Scientist: The target is a Tctex-type dynein light chain: MDDSREESQFIVDDVSKTIKEAIETTIGGNAYQHDKVNNWTGQVVENCLTVLTKEQKPYKYIVTAMIMQKNGAGLHTASSCYWNNDTDGSCTVRWENKTMYCIVSVFGLAV

The starting design is a nanobody, numbered sequentially like the target: QVQLQESGGGLVQPGGSLRLSCAASGTDISLDLMGWYRQAPGKERELVASITSNGVTNYAESVEGRFTISRDNVKNTLYLQMNSLKPEDTAMYYCRDVVDHSWGQGTQVTVSS

In silico complex, binder last:
Amino acid sequence: MDDSREESQFIVDDVSKTIKEAIETTIGGNAYQHDKVNNWTGQVVENCLTVLTKEQKPYKYIVTAMIMQKNGAGLHTASSCYWNNDTDGSCTVRWENKTMYCIVSVFGLAV
Amino acid sequence: QVQLQESGGGLVQPGGSLRLSCAASGTDISLDLMGWYRQAPGKERELVASITSNGVTNYAESVEGRFTISRDNVKNTLYLQMNSLKPEDTAMYYCRDVVDHSWGQGTQVTVSS
Repeated sequence: MDDSREESQFIVDDVSKTIKEAIETTIGGNAYQHDKVNNWTGQVVENCLTVLTKEQKPYKYIVTAMIMQKNGAGLHTASSCYWNNDTDGSCTVRWENKTMYCIVSVFGLAV
Repeated sequence: QVQLQESGGGLVQPGGSLRLSCAASGTDISLDLMGWYRQAPGKERELVASITSNGVTNYAESVEGRFTISRDNVKNTLYLQMNSLKPEDTAMYYCRDVVDHSWGQGTQVTVSS
């Protein structure tokens, strides 16, 4: 019997692609709208969690989202994790259109 | 594995209506983030509409007020009702479950006089 690939791994490239599509599916086709961004930010987080948990991998997830209007302001963020480097993982996705950025960080902790 | 099959496209005059259907198997779409995308010749695919497991919808500004996304959880089918169609709506339309990284064949919508 061969050793099958571990289905519980946090694969950054796969997670990144899925999250980018979740962002696009949630807010795509829209310019920045001040009266909607609070709801959109929450929806992005919930939709990202929906797609991550669909695979039923044994992970706890933390998802953060930021929506920022393109107006010339700078943004810098950082994170650091004390965890198991062999099993746990994270990725940050930067999505943008002509008028706004959406920045999502996902942290997966193996259980 | 997830399989999605789009249907309901066709040729229609400006101002007309079409209803697209997307039959799903291998997943329960009532639990998923689902979307309709379209791609016109020479352009990138773009989001048209989306619906969450809780029924929250989003629409691209170009179609808001004219298109309606909906879902029949019993039939495991996603719909796009397209009203007041315009020539710029001409495109291949695709159904997508966000966790599925592949695209199907789509269904063609052509709006011309």

How does it sit?

Colleague: The structures and outcomes here are computed estimates, untested by experiment. The binder lies across the target's helices and an adjoining loop. Binder Leu33 and Val98 meet a patch formed by target Ala22, Thr25, Asn47 and Val51, and binder Tyr37, Leu47 and Ser50 also gather around Thr25. Binder Arg96 forms a salt bridge with target Glu21, as Asp32 does with Lys54. Binder residues 58 to 61 follow the target loop around Gly29 and Asn30.

Scientist: What about the candidate p.Ser50Thr/p.Val98Arg?

Colleague: Ser50, in CDR2, rests against target Thr25 and hydrogen-bonds to its backbone. Val98, in CDR3, contacts target Glu21, Ala22, Thr25 and Val51. The candidate is far inferior by the score, with no reliable placement on the target. A long, charged arginine may not fit valine's space, though threonine's added methyl could also interfere.

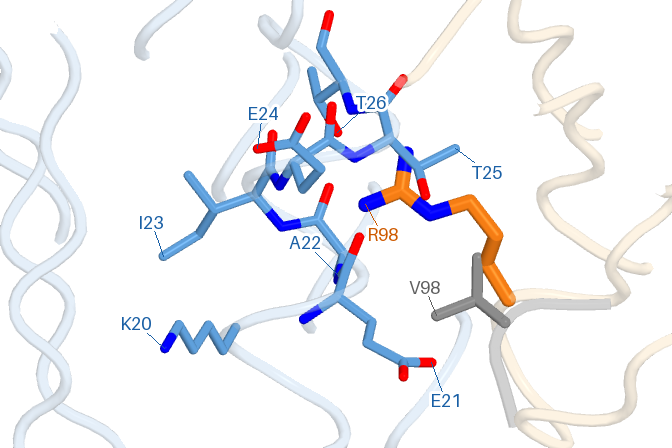
The p.Val98Arg edit laid onto the earlier pose near target Glu21, Ala22 and Thr25, with the old side chain gray, the new one orange and target residues blue. Each close-up shows one of several predicted models, with close polar atoms joined by dashes; a bond that most other predictions lack is treated as absent in the text.

Scientist: And p.Leu33His?

Colleague: Leu33, in CDR1, nestles against target Ala22, Thr25 and Asn47. By the score, this is greatly inferior to the incumbent, our best design so far, and its docking is uncertain. A polar ring probably substitutes poorly for leucine against those methyl groups.

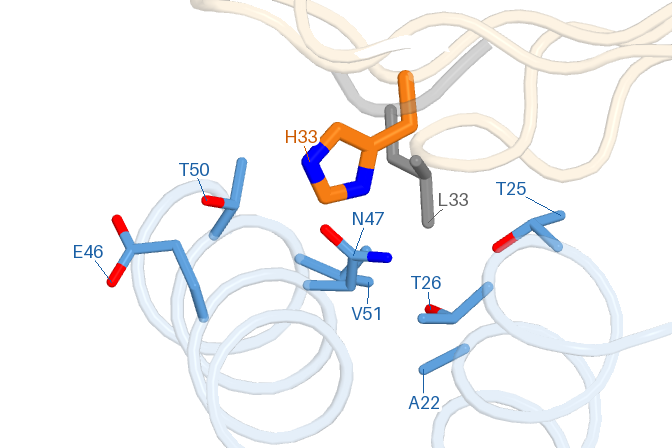
The p.Leu33His edit near target Ala22, Thr25 and Asn47.

Scientist: What does reversing a charge with p.Asp28Lys do?

Colleague: Asp28, in CDR1, has no lasting target contact. The score is essentially unchanged, so the incumbent stays. Lysine finds no partner either, which likely explains the indifference, although binder Tyr37 picks up a contact with target Glu24.

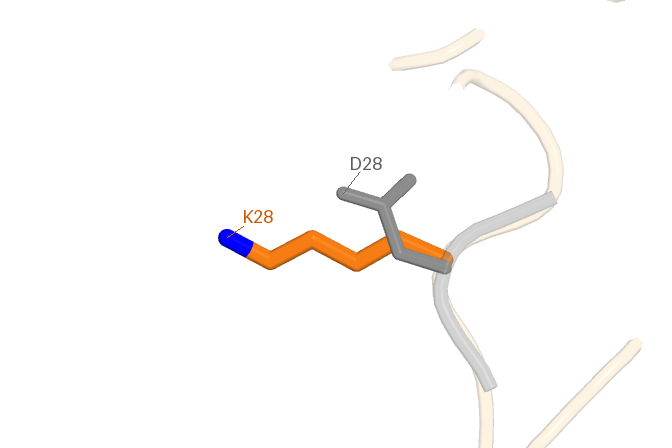
The p.Asp28Lys edit, with no target residue close enough to draw.

Scientist: How does p.Thr52Arg/p.Val98Thr fare?

Colleague: Thr52, in CDR2, grazes target Gln43 and Asn47, while Val98 sits against Glu21, Ala22, Thr25 and Val51. The pair comes out far inferior, without a dependable binding mode. Arginine may crowd the helix, or threonine's hydroxyl may suit the patch less than valine's methyl.

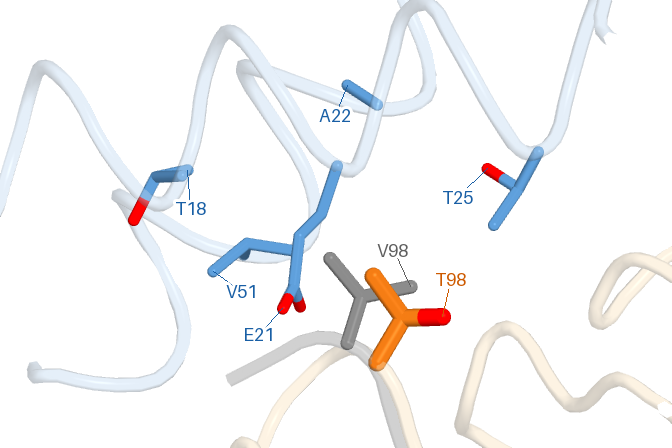
The p.Val98Thr edit near target Glu21, Ala22, Thr25 and Val51.

Scientist: Take p.Asp32Glu/p.Leu33His.

Colleague: In CDR1, Asp32 pairs with target Lys54, and Leu33 covers Ala22, Thr25 and Asn47. Here the score is much inferior and the pose unresolved. His33 does that by itself, so we learn little about the longer acid.

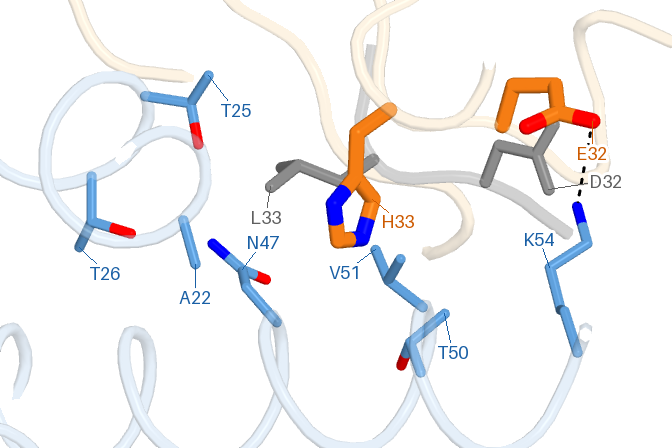
The p.Asp32Glu/p.Leu33His edits near target Ala22, Thr25, Asn47 and Lys54.

Scientist: What about p.Leu33Tyr?

Colleague: It replaces the same leucine against target Ala22, Thr25 and Asn47, and is far inferior by the score. No trustworthy arrangement emerges. Like histidine, tyrosine brings a rigid ring with a polar group, probably a poor match for this spot.

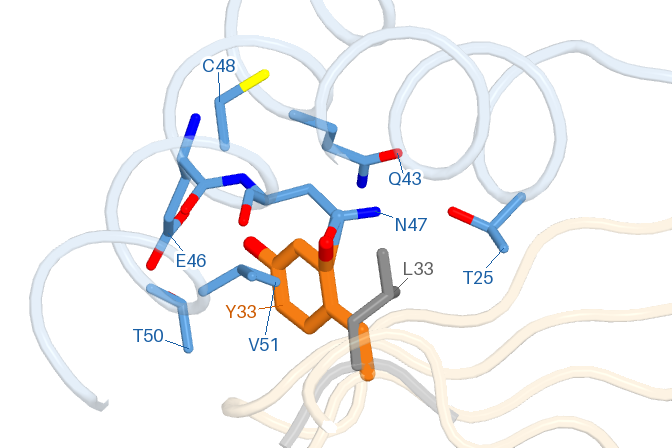
The p.Leu33Tyr edit near target Thr25, Asn47 and Val51.

Scientist: And p.Asp28Glu?

Colleague: Asp28 has no regular partner on the target, and the candidate scores level with the incumbent, which stays. Glutamate makes no consistent contact either, so this position appears to lie outside the interface.

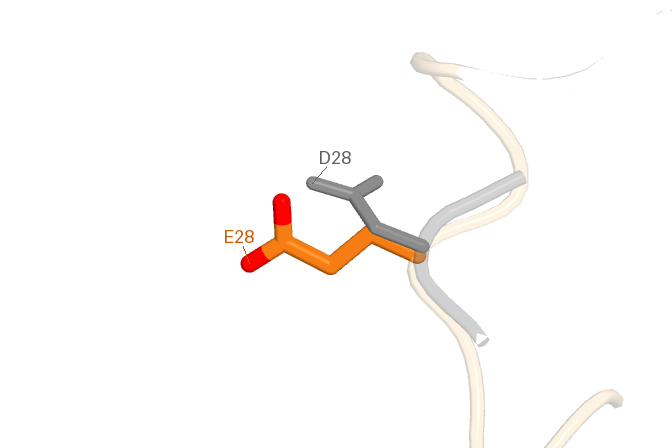
The p.Asp28Glu edit, with no target residue within drawing range.

Scientist: What happens with p.Tyr59Met?

Colleague: Tyr59, in CDR2, hydrogen-bonds through its backbone to target Asn30. The score hardly moves, and the edit is not kept. Methionine preserves that bond, presumably because it doesn't depend on the side chain.

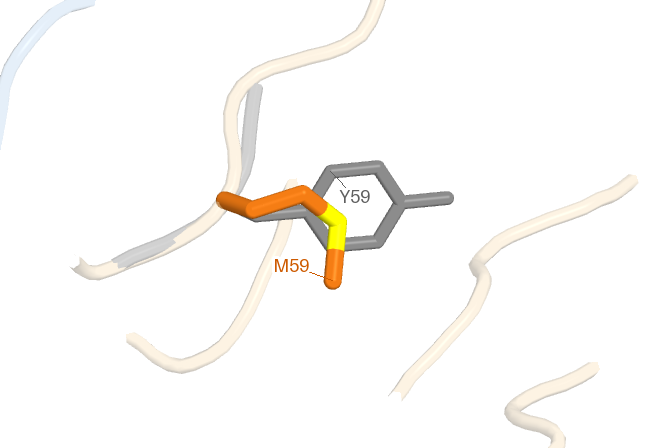
The p.Tyr59Met edit, with no target residue near enough to show.

Scientist: How about p.Ser53Arg/p.Val99Thr?

Colleague: Ser53, in CDR2, makes no persistent contact, and Val99, in CDR3, leans on target Val51 and Lys54. This candidate is superior by the score and becomes the incumbent, carrying both edits forward. Arg53 reaches target Thr50, while Thr99 keeps the Lys54 contact. Arginine's length plausibly extends the interface, but neither edit is isolated.

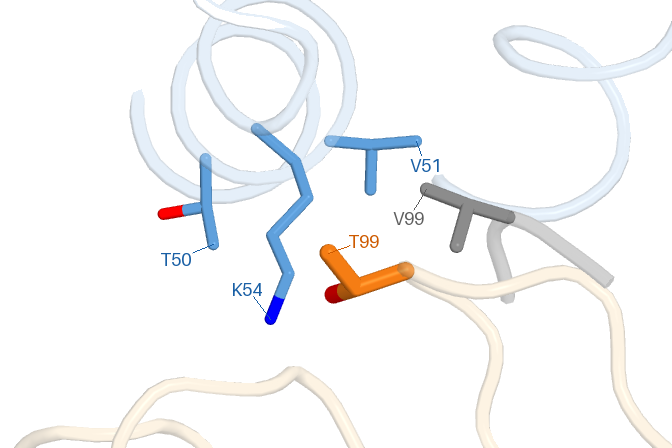
The p.Val99Thr edit near target Thr50, Val51 and Lys54.

Scientist: From there, p.Asp32Glu/p.Thr52Val?

Colleague: Asp32 bridges to target Lys54, and Thr52 now lies against Gln43. The result is far inferior by the score. Glu32 keeps the salt bridge, Val52 contacts target Asn47, and binder His101 gains a hydrogen bond to Glu21, but Arg53 loses Thr50. CDR2 may be displaced, though these contacts don't fully explain so large a drop.

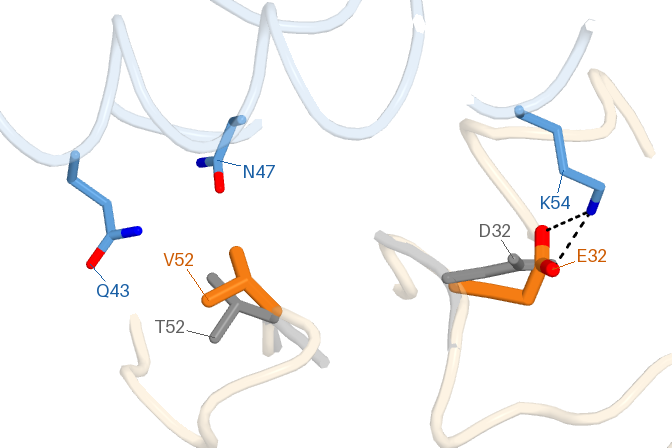
The p.Asp32Glu/p.Thr52Val edits near target Gln43, Asn47 and Lys54.

Scientist: What of p.Val98Thr/p.Thr99Val?

Colleague: In the incumbent's CDR3, Val98 touches target Glu21 and Thr25, and Thr99 touches Lys54. The swap is inferior by the score. Thr98 stays against Glu21 and hydrogen-bonds to Thr25, while Val99 regains Val51. A new hydrogen bond may not repay the cost of removing water from a hydroxyl, but undoing the earlier edit at 99 could also matter.

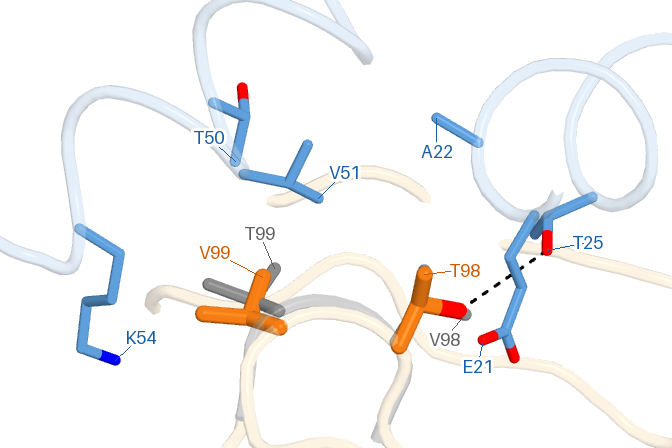
The p.Val98Thr/p.Thr99Val edits near target Glu21, Thr25, Val51 and Lys54.

Scientist: And p.Leu33Tyr/p.Arg96Asn?

Colleague: Leu33 meets target Ala22, Thr25 and Asn47, and Arg96, in CDR3, forms the salt bridge with Glu21. The candidate is inferior by a wide margin, with no convincing pose. Neutral asparagine cannot replace that charge pair, but Tyr33 alone already unsettles the starting design, so Arg96's share is unclear.

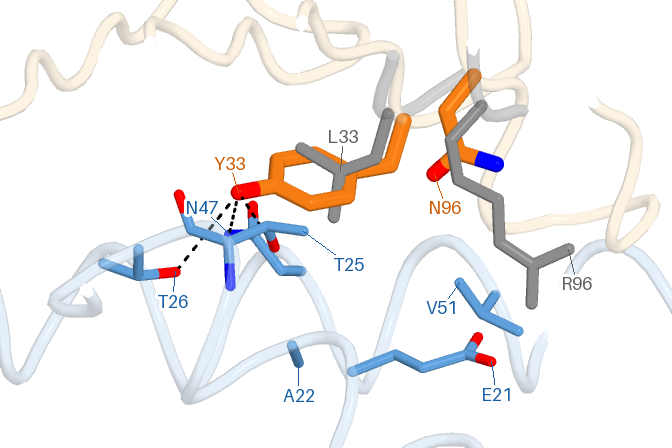
The p.Leu33Tyr/p.Arg96Asn edits near target Glu21, Ala22, Thr25 and Asn47.

Scientist: Consider p.Leu31Val/p.Asp100Phe.

Colleague: Leu31, in CDR1, skims target Thr50, and Asp100, in CDR3, pairs with Lys54 in the incumbent. By the score, the candidate is inferior. Val31 brushes Thr50 and Lys54, Phe100 lies against Lys54, and binder Leu33 loses Ala22. Giving up the salt bridge is a plausible cost, though the shorter residue at 31 may contribute.

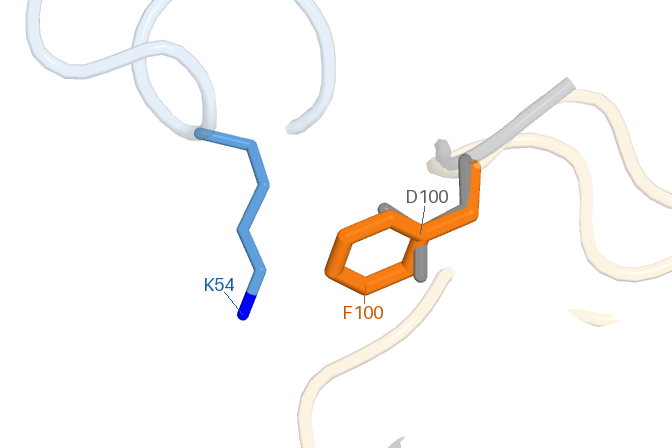
The p.Asp100Phe edit beside target Lys54.

Scientist: What does p.Thr52Glu/p.Arg53Tyr give?

Colleague: These CDR2 neighbors contact target Gln43 and Thr50, respectively. Replacing them leaves the design far inferior by the score and its placement in doubt. Glutamate may bring too much length and charge against the helix, or tyrosine may fail to reproduce arginine's flexible reach.

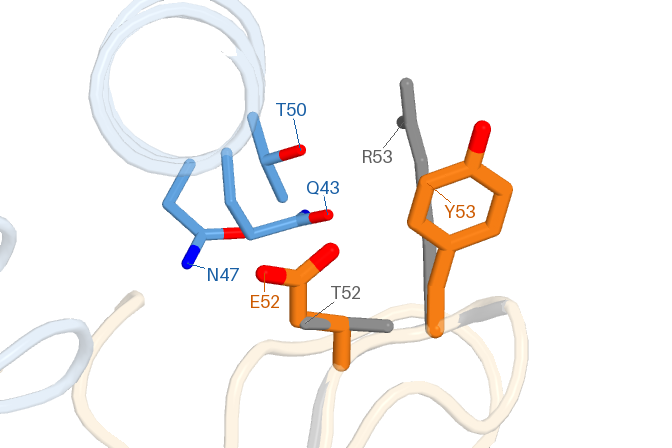
The p.Thr52Glu/p.Arg53Tyr edits laid onto the earlier pose near target Gln43, Asn47 and Thr50.

Scientist: And p.Thr27Ser?

Colleague: Thr27, in CDR1, only lightly touches target Lys54 in the incumbent. The two designs score about alike, so threonine stays. Serine makes the same glancing contact, suggesting that the methyl adds little.

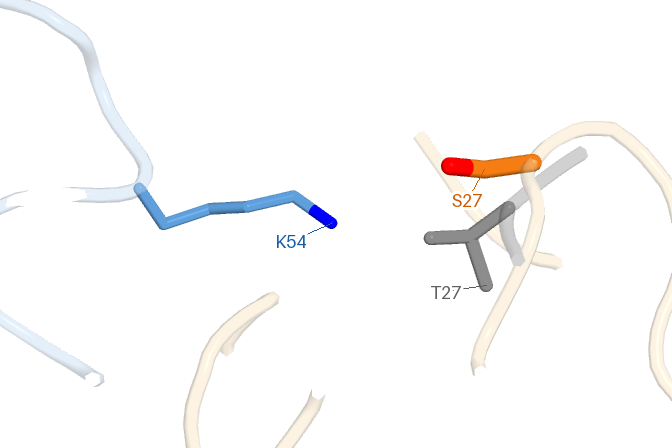
The p.Thr27Ser edit beside target Lys54.

Scientist: What about p.Leu33Gly?

Colleague: This removes the side chain resting on target Ala22, Thr25 and Asn47. The candidate is far inferior by the score and has no well-defined pose. Glycine probably leaves a gap and loosens the loop. Taken with histidine and tyrosine, it suggests the site needs both leucine's shape and its nonpolar bulk.

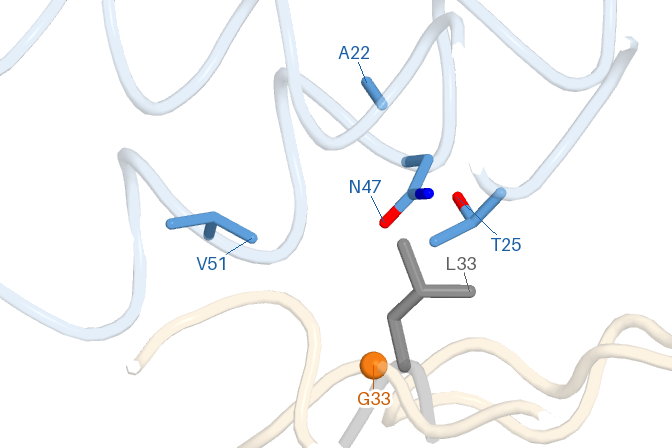
The p.Leu33Gly edit near target Ala22, Thr25, Asn47 and Val51.

Scientist: How does p.Thr52Ser do?

Colleague: Thr52 lies against target Gln43. The candidate proves superior by the score and takes over as incumbent. Ser52 just brushes target Asn47, and binder Tyr37 gains contact with Glu24. Dropping a methyl while keeping the hydroxyl may let CDR2 settle more comfortably. That fits the poor showing of arginine, valine and glutamate here, although each comes with another edit.

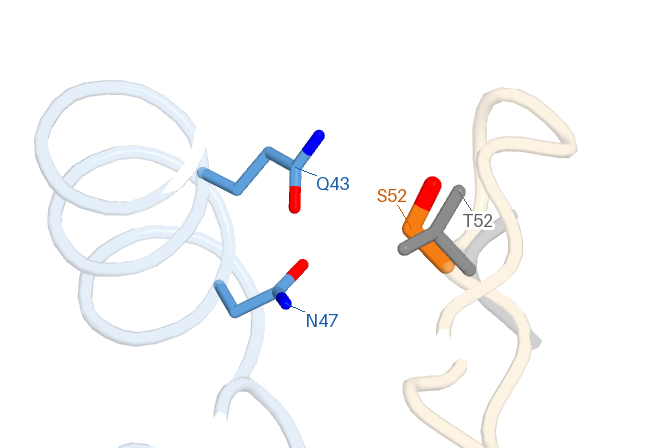
The p.Thr52Ser edit near target Gln43 and Asn47.

Scientist: And p.Val56Asp?

Colleague: Val56, in CDR2, rests on target Gln43. The score is much the same, and the incumbent stands. Aspartate only grazes Gln43, binder Asn58 gains a hydrogen bond to target Trp40, and Tyr37 loses Glu24. These shifts may offset one another, or simply matter little.

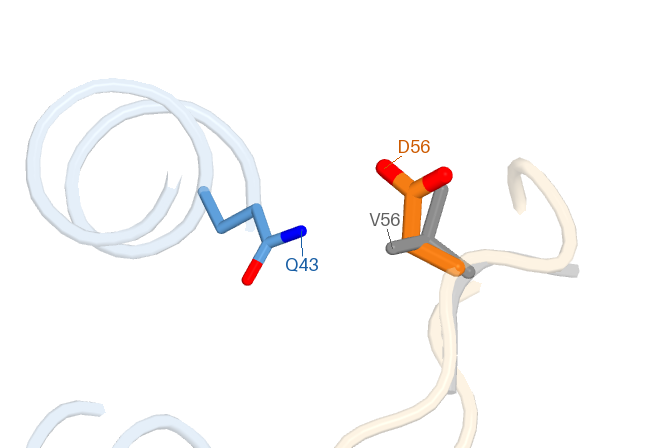
The p.Val56Asp edit beside target Gln43.

Scientist: Which design is best overall?

Colleague: The one carrying p.Thr52Ser/p.Ser53Arg/p.Val99Thr, which is far superior to the start by the score and has a confidently predicted interface: QVQLQESGGGLVQPGGSLRLSCAASGTDISLDLMGWYRQAPGKERELVASISRNGVTNYAESVEGRFTISRDNVKNTLYLQMNSLKPEDTAMYYCRDVTDHSWGQGTQVTVSS

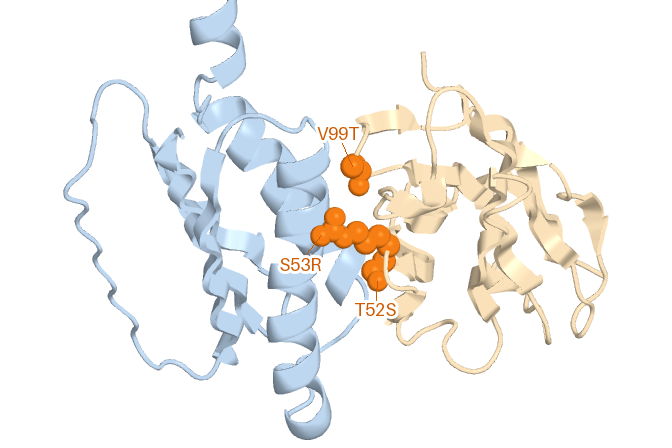
The whole final complex, with the target pale blue, the binder pale orange and side chains that differ from the start as orange spheres.

Scientist: So what does this target want from a binder?

Colleague: The predictions favor a nonpolar center with polar and charged partners around it. The clearest preference is for leucine at binder position 33, against target Ala22, Thr25, Asn47 and Val51. Valine at 98 also seems preferred, though it is never changed alone.

In CDR2, they favor a small serine at 52. Arg53, which hydrogen-bonds to target Thr50 in the final model, is favored together with Thr99 beside Val51 and Lys54. The modelled interface also keeps binder Arg96 opposite target Glu21, the acids Asp32 and Asp100 opposite Lys54, and Glu64 opposite Lys36. Binder Tyr37, Leu47 and Ser50 surround target Thr25, while Glu61 holds the loop.

Binder positions 27, 28, 56 and 59 tolerate the substitutions tried. For predicted binding, avoid polar rings or glycine at 33, and be wary of larger residues at 52, polar ones at 98, and removing the charges that face target Glu21 and Lys54.